A tryptophan in a helix marked the binding site on the target, an Rx N-terminal domain-containing protein from Solanoideae. The binder was a 120-residue nanobody, numbered here sequentially along its chain rather than by an antibody scheme. All structures and changes in binding were computed, and none was checked by experiment.

Target sequence: MAYGAITCLMRTIHQSMELTGCDLQPFYEKLECLRAILEKPWKATDDVEALTSLEAEITELAYSAEDMIDLVSSKVFIAQNVEERSRSMWELLFVLEQALECIDSTMKQWMATSYRMKDLKVQTYLLPVYLNML

Starting nanobody: QVQLQESGGGLVQPGGSLRLSCAASGLTFSKPLISWYRQAPGKERELVATTELGYNFEQYADSVKGRFTISRDNAKNTVSLQMNSLKPEDTAVYYCNLRTRRGDDEDDYWGQGTQVTVSS

The two are predicted to dock like this:
């Protein structure tokens, strides 16, 4: 489930901060907001097949991101000089940025499938949470 | 077209201070890695300090830790290097370097350099 996958990714980011000393808190907090959006229950009128497919995509993205973060965090940890460490830290930030962009994009599709911009009630309830992630 | 302009170099006595600036122009939609390198006569260019404009990330060469401070102004796309307690060994041409990524592509840009001379 995407909620659990994002929770695991958040834990991996926290562990990476401890291992590398990189300040990854903005990524952690962004994922926390994205996870909260997934708590919306599906309506009987929602396109269940589409929502299920999008949640599976988020799950896959989150697990793939964890694998990459672990790999690059190891590179930061074993770096032998400041230039090597700086490059590995920059790679870690890049991997996180790319992963969150993909998850964010898929989340936007999830929201569009479940919510409409013309639905003012839905917009008022969920849009402020989404905007805080930005 | 990305352009980098260093400024702030000069002649200073040992123990003195200088503040270098690097202004980037032509940069869009990027969180670049911005670094200061230096090259003394007869030596290889070496990394001095680095920062990333999107995140609070700073790294320093051991030889300058505690004496040099990198800082950034993300609104102006500028990076400064405050150099305190300068030593004759800090004499070099200082270069601003900017690296960007777009997907798998990485671009690398260099300024023209600014001379720092620490001498009695």

The target's Trp90 lay among the nonpolar Met89, Leu93 and Phe94, with charged Glu83, Arg87 and Glu97 nearby. The starting nanobody met this surface with all three CDR loops and with framework residues Tyr37 and Leu47. Each candidate carried substitutions in the nanobody and was compared with the incumbent, the best design up to that point.

The first candidate was Tyr55Asn in CDR2, where the tyrosine lay against the target's Phe27, Leu93 and Glu97. It was predicted to bind more weakly and was dropped. No reliable binding arrangement emerged, but a short polar amide probably could not cover the nonpolar surface that the ring had reached.

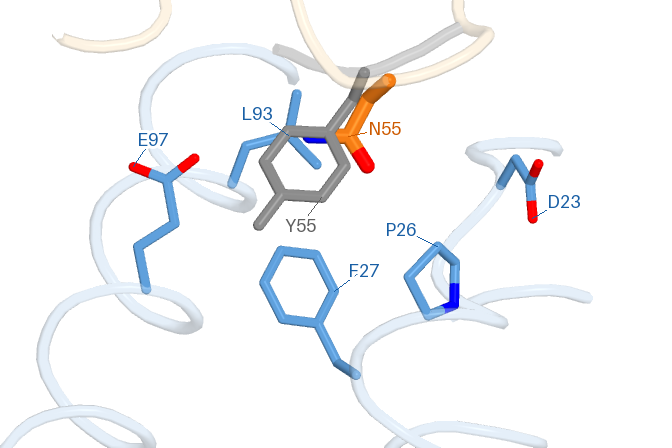
Tyr55Asn near the target's Phe27, Leu93 and Glu97, with the old side chain in gray, the new one in orange and target residues in blue. The close-ups each come from a single predicted structure, whose polar contacts are dashed; a bond that most other predictions lack is treated as absent in the text.

Lys31Asn + Arg101Leu altered CDR1 and CDR3 together. Lys31 had formed a salt bridge with the target's Glu97, while Arg101 rested on the target's Trp90 and Phe94, close to the like-charged Arg87. The pair was computed to be strongly unfavorable, and the complex could not be modeled with confidence. Both substitutions shortened long side chains that reached the target, and their effects could not be separated.

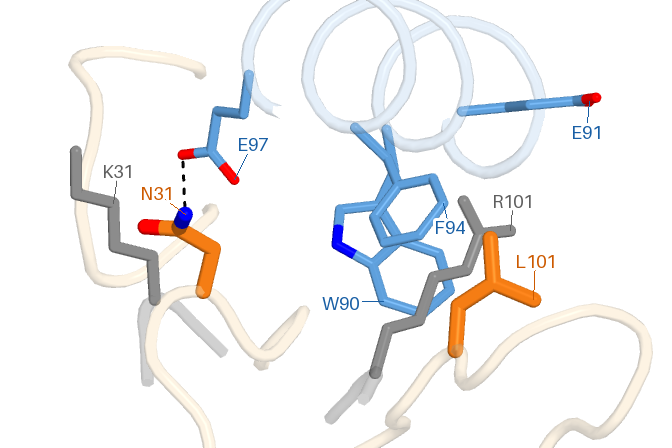
Lys31Asn + Arg101Leu beside the target's Trp90, Phe94 and Glu97.

Leu33Phe enlarged a CDR1 residue that sat against the target's Trp90. Weaker binding was predicted, and the starting design remained the incumbent. With no dependable structure to inspect, one plausible explanation was that the rigid ring needed more room than the space beside the tryptophan allowed.

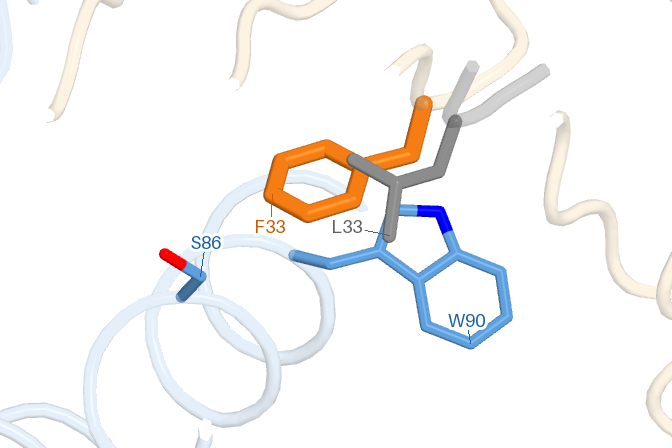
Leu33Phe beside the target's Ser86 and Trp90.

Phe57Leu replaced a CDR2 ring that contacted the target's Ser86, Met89 and Leu93. This candidate was predicted to bind more tightly and became the incumbent. The leucine kept Met89 and Leu93 and gave up Ser86, which suggested that a smaller aliphatic side chain fitted this nonpolar patch more comfortably.

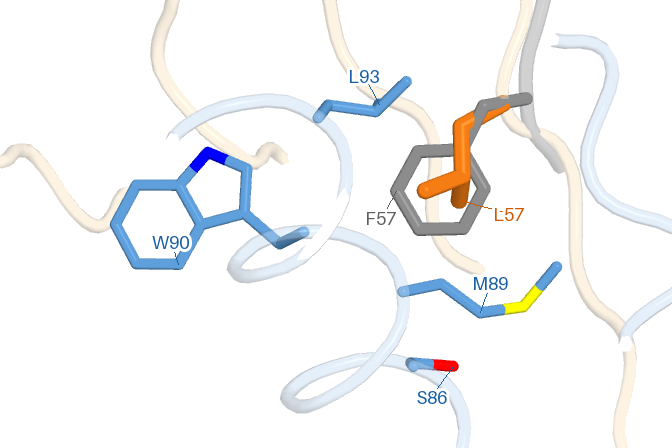
Phe57Leu with the target's Ser86, Met89, Trp90 and Leu93.

Lys31Leu followed. In the incumbent, the lysine paired with the target's Glu97, and its backbone hydrogen-bonded to the target's Trp90. The substitution was computed to be favorable and was carried forward. Leucine preserved the backbone bond and lay against the target's Leu93, Phe94 and Glu97, while the nanobody's Tyr55 gained a hydrogen bond to Glu97. Covering nonpolar surface was apparently worth more here than the salt bridge, since exposed ion pairs must compete with water.

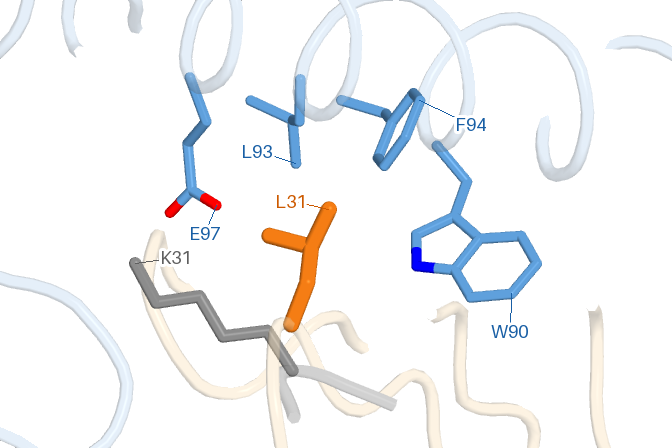
Lys31Leu with the target's Trp90, Leu93, Phe94 and Glu97.

Asn56Pro changed a CDR2 residue that had no persistent contact with the target. The candidate was predicted to bind much more weakly and yielded no trustworthy complex. Lost contacts could not account for this. Proline restricts the backbone and lacks an amide hydrogen, so it may have distorted the loop between the nanobody's Tyr55 and Leu57.

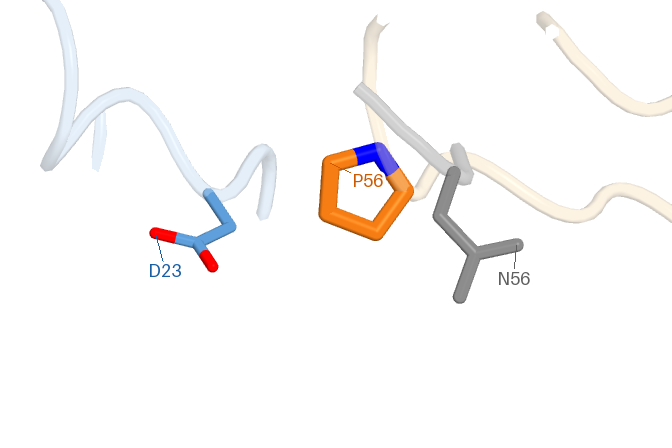
Asn56Pro, overlaid on the earlier design's pose, near the target's Asp23.

Arg101Pro removed the CDR3 arginine lying across the target's Trp90 and Phe94. It was computed to be highly unfavorable and was discarded. The binding arrangement was uncertain, but proline would be unlikely to span both aromatic rings and might also have bent the loop.

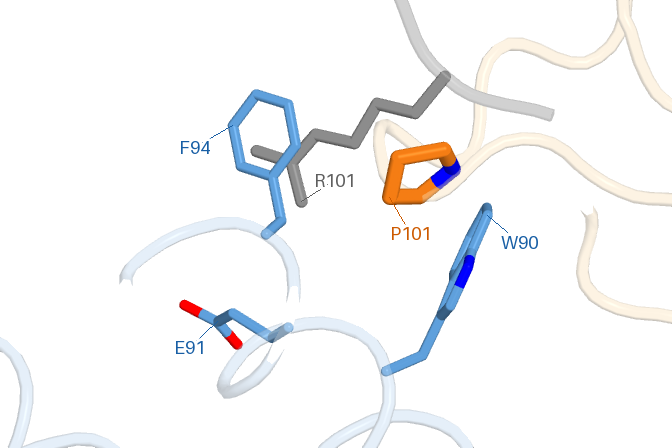
Arg101Pro, overlaid on the earlier design's pose, near the target's Trp90 and Phe94.

Arg102Asp reversed the charge at the next CDR3 position, which made no lasting contact with the target. Predicted binding was essentially unchanged, and the incumbent was kept. The aspartate also stayed clear of the target, consistent with a position whose charge mattered little to the interface.

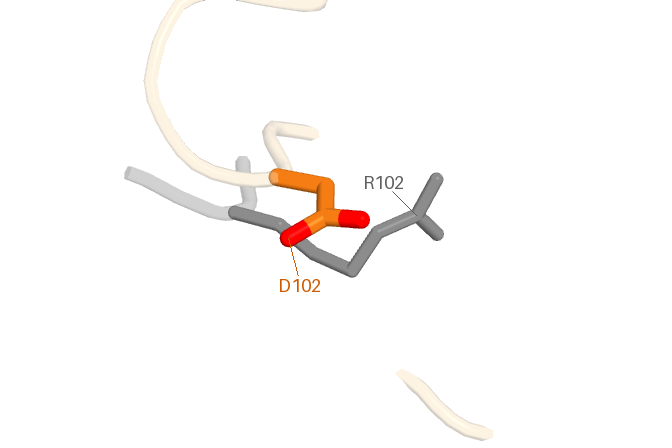
Arg102Asp, with no target residue near enough to be drawn.

Gly54Phe + Arg99Ser combined a CDR2 glycine that had no regular target contact with a CDR3 arginine that touched the target's Trp90 and lay near its Arg87. Much weaker binding was predicted, with no well-defined complex. The added ring may have crowded CDR2, or serine may have suited CDR3 poorly, but the pair did not reveal which.

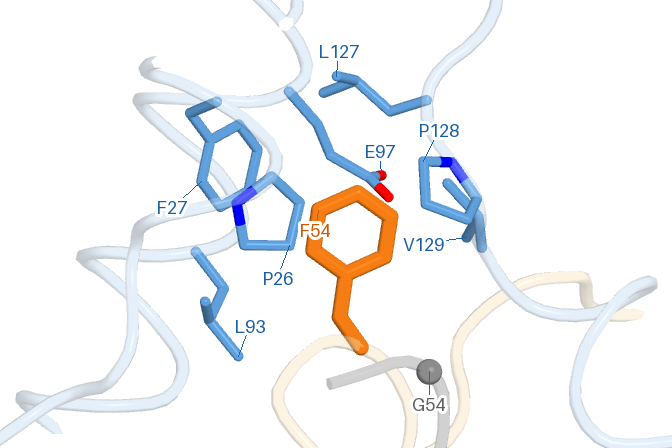
Gly54Phe, overlaid on the earlier design's pose, near the target's Phe27, Leu93 and Glu97.

In Leu31Pro + Thr50Arg, the outgoing leucine had contacted the target's Leu93, Phe94 and Glu97 and hydrogen-bonded through its backbone to Trp90. The CDR2 threonine had only grazed the target's Ser86. This combination was computed to be strongly unfavorable, and no credible arrangement was found. Proline could have disturbed CDR1, and a long, charged arginine could have been hard to accommodate in place of threonine. Either might have been responsible.

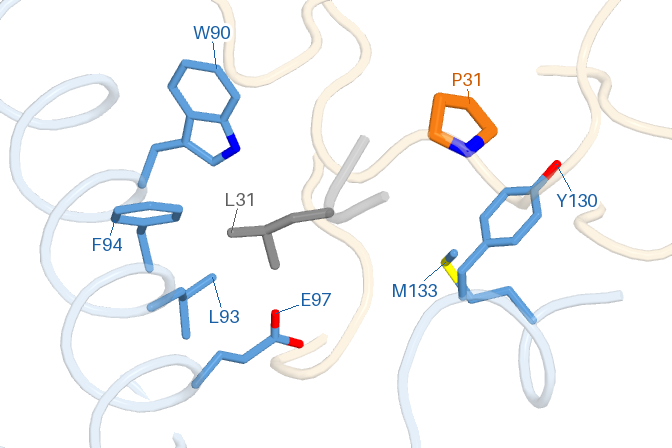
Leu31Pro, overlaid on the earlier design's pose, near the target's Trp90, Leu93, Phe94 and Glu97.

Gly54Lys + Arg99Leu again replaced the noncontacting glycine and the arginine beside the target's Trp90 and Arg87. The candidate was predicted to bind more tightly, and both substitutions entered the incumbent. Lys54 formed a salt bridge with the target's Glu97, and Leu99 settled against Arg87 and Trp90. In effect, a positive charge had moved from beside a target arginine to beside a target glutamate. That was a plausible source of the gain, although neither substitution could be credited alone.

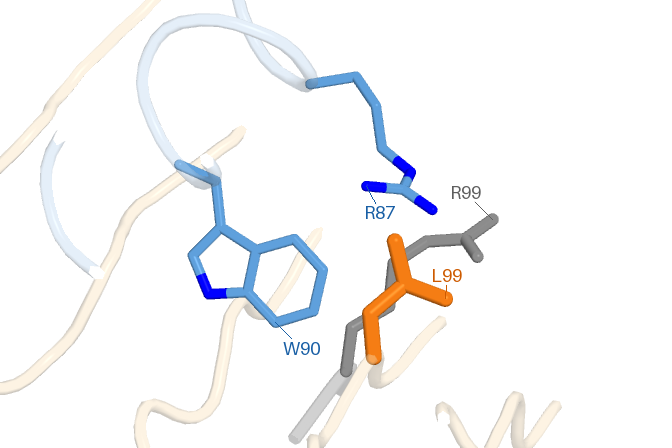
Arg99Leu beside the target's Arg87 and Trp90.

Lys54Leu + Tyr55Gln replaced two CDR2 neighbors. The lysine had paired with the target's Glu97, and the tyrosine had hydrogen-bonded to the same glutamate while covering the target's Phe27 and Leu93. The candidate was predicted to bind far more weakly and could not be placed reliably. Losing the charge and the ring together probably undermined this edge of the interface, in keeping with the earlier result for Tyr55Asn.

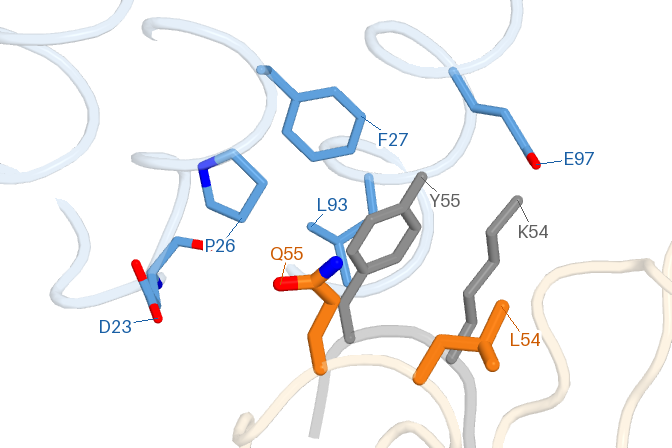
Lys54Leu + Tyr55Gln near the target's Phe27, Leu93 and Glu97.

Leu99Gly deleted the side chain that rested on the target's Arg87 and Trp90. The computed effect was about neutral, so leucine stayed. Glycine scarcely reached either residue, but the nanobody's Leu33 now met Arg87, and its Arg101 formed a salt bridge with the target's Glu91. These contacts may have compensated. The leucine side chain thus appeared dispensable, and small size alone was unlikely to explain the earlier result with serine here.

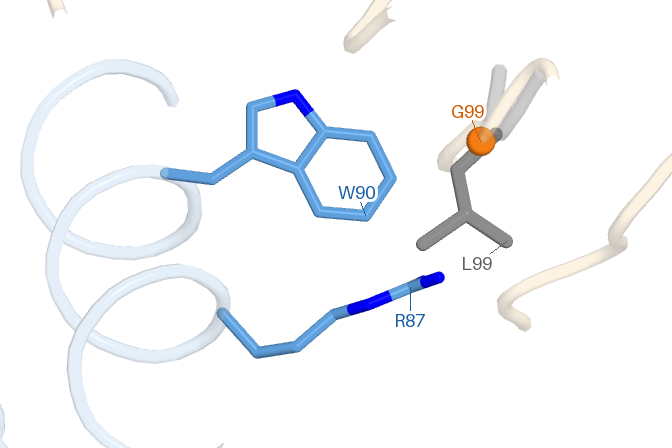
Leu99Gly beside the target's Arg87 and Trp90.

Pro32Asn changed a CDR1 residue that only brushed the target's Trp90. It was computed to be favorable and was adopted. The asparagine was just as peripheral, but the contacts around it shifted. The nanobody's Glu52 gained a hydrogen bond and packing with Trp90, and its Leu31 now lay against that ring, giving up the backbone bond and its contact with the target's Leu93. The nanobody's Glu106 also left Trp90. The benefit was probably indirect, with a less constrained CDR1 letting nearby residues settle around the tryptophan.

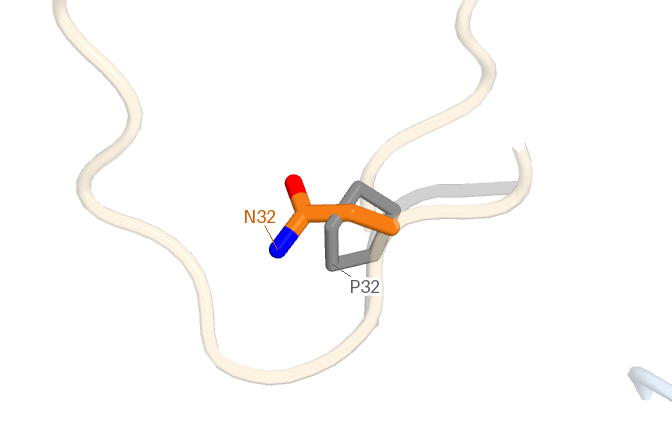
Pro32Asn, with no target residue close enough to appear.

Arg101Asn shortened the residue that spanned the target's Trp90 and Phe94 near Arg87. This candidate was predicted to bind more weakly and was not retained. Asparagine reached Trp90 but not Phe94. The nanobody's Glu52 also lost its hold on Trp90, and its Asn56 lost a hydrogen bond that the incumbent made to the target's Asp23. Arginine's length and flat cationic group, well suited to aromatic rings, seemed to outweigh any repulsion from Arg87.

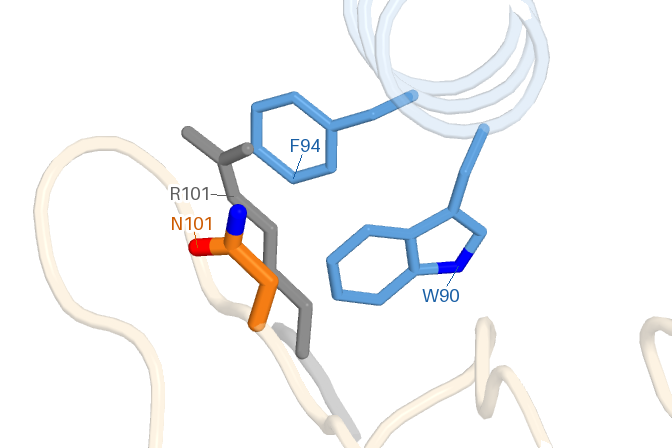
Arg101Asn beside the target's Trp90 and Phe94.

Leu57Trp put a large ring where leucine contacted the target's Met89, Trp90 and Leu93. The substitution was computed to be markedly unfavorable. The new tryptophan touched the target's Ser86, Met89 and Leu93 but not Trp90, and the hydrogen bonds from the nanobody's Glu52 to Trp90 and Asn56 to Asp23 disappeared. Its bulk probably displaced CDR2, which agreed with the earlier preference for leucine over phenylalanine.

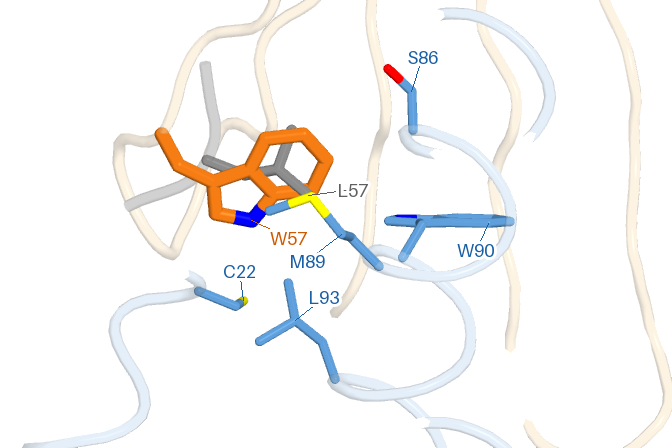
Leu57Trp with the target's Ser86, Met89, Trp90 and Leu93.

Leu31Trp + Leu33Ser replaced two CDR1 leucines that both touched the target's Trp90, with Leu31 also reaching Phe94 and Glu97. Far weaker binding was predicted, and the incumbent stood. Trp31 added a contact with the target's Leu93, and Ser33 hydrogen-bonded to Trp90. However, the nanobody lost hydrogen bonds from Ser30 to Glu97 and from Glu52 to Trp90, along with the packing of Tyr37 on the target's Glu83. The new contacts may have come at the expense of the overall fit, though neither substitution was isolated.

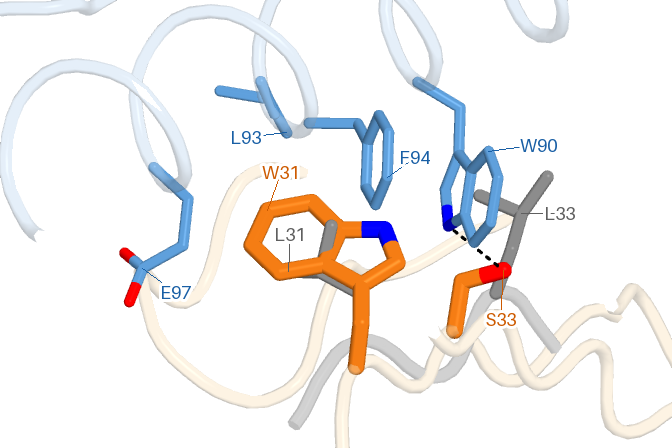
Leu31Trp + Leu33Ser with the target's Trp90, Leu93, Phe94 and Glu97.

The best design overall carried Lys31Leu + Pro32Asn + Gly54Lys + Phe57Leu + Arg99Leu. It was predicted to bind much more tightly than the starting nanobody, and its interface was modeled with confidence.

Final nanobody: QVQLQESGGGLVQPGGSLRLSCAASGLTFSLNLISWYRQAPGKERELVATTELKYNLEQYADSVKGRFTISRDNAKNTVSLQMNSLKPEDTAVYYCNLLTRRGDDEDDYWGQGTQVTVSS

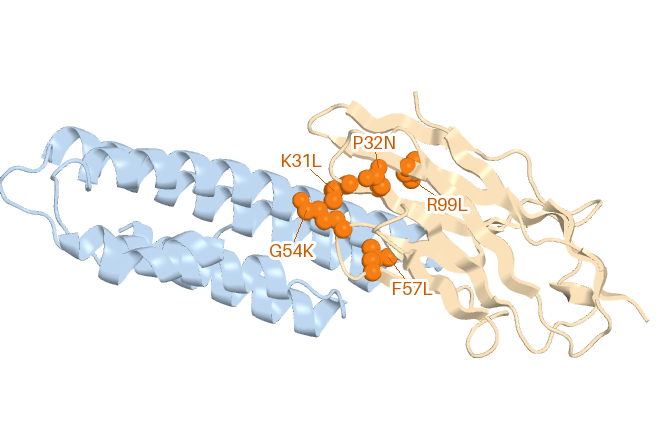
The whole final complex, with the target in pale blue, the nanobody in pale orange and the side chains that differ from the start as orange spheres.

Taken together, the predictions favored a binder that surrounded the target's Trp90 and its nonpolar neighbors with moderately sized aliphatic side chains, namely leucines at nanobody positions 31, 33 and 57. They favored a long arginine at 101 across the target's Trp90 and Phe94, and a tyrosine at 55 that covered Phe27 and Leu93 while hydrogen-bonding to Glu97. Lysine at 54, facing Glu97, was favored jointly with an uncharged residue at 99, beside Arg87, where leucine and glycine performed alike. Asparagine was preferred to proline at 32, and position 102 tolerated either charge.

In the final model, the nanobody's Glu52 and Asn56 hydrogen-bonded to the target's Trp90 and Asp23. Its framework Tyr37 and Leu47 held the target's Glu83, and its Glu106 paired with Arg87, although the positions supplying those Trp90, Glu83 and Arg87 contacts were never varied. The predictions argued against aromatic bulk at nanobody positions 33 and 57, shorter side chains at 55 and 101, and proline at 56 or 101.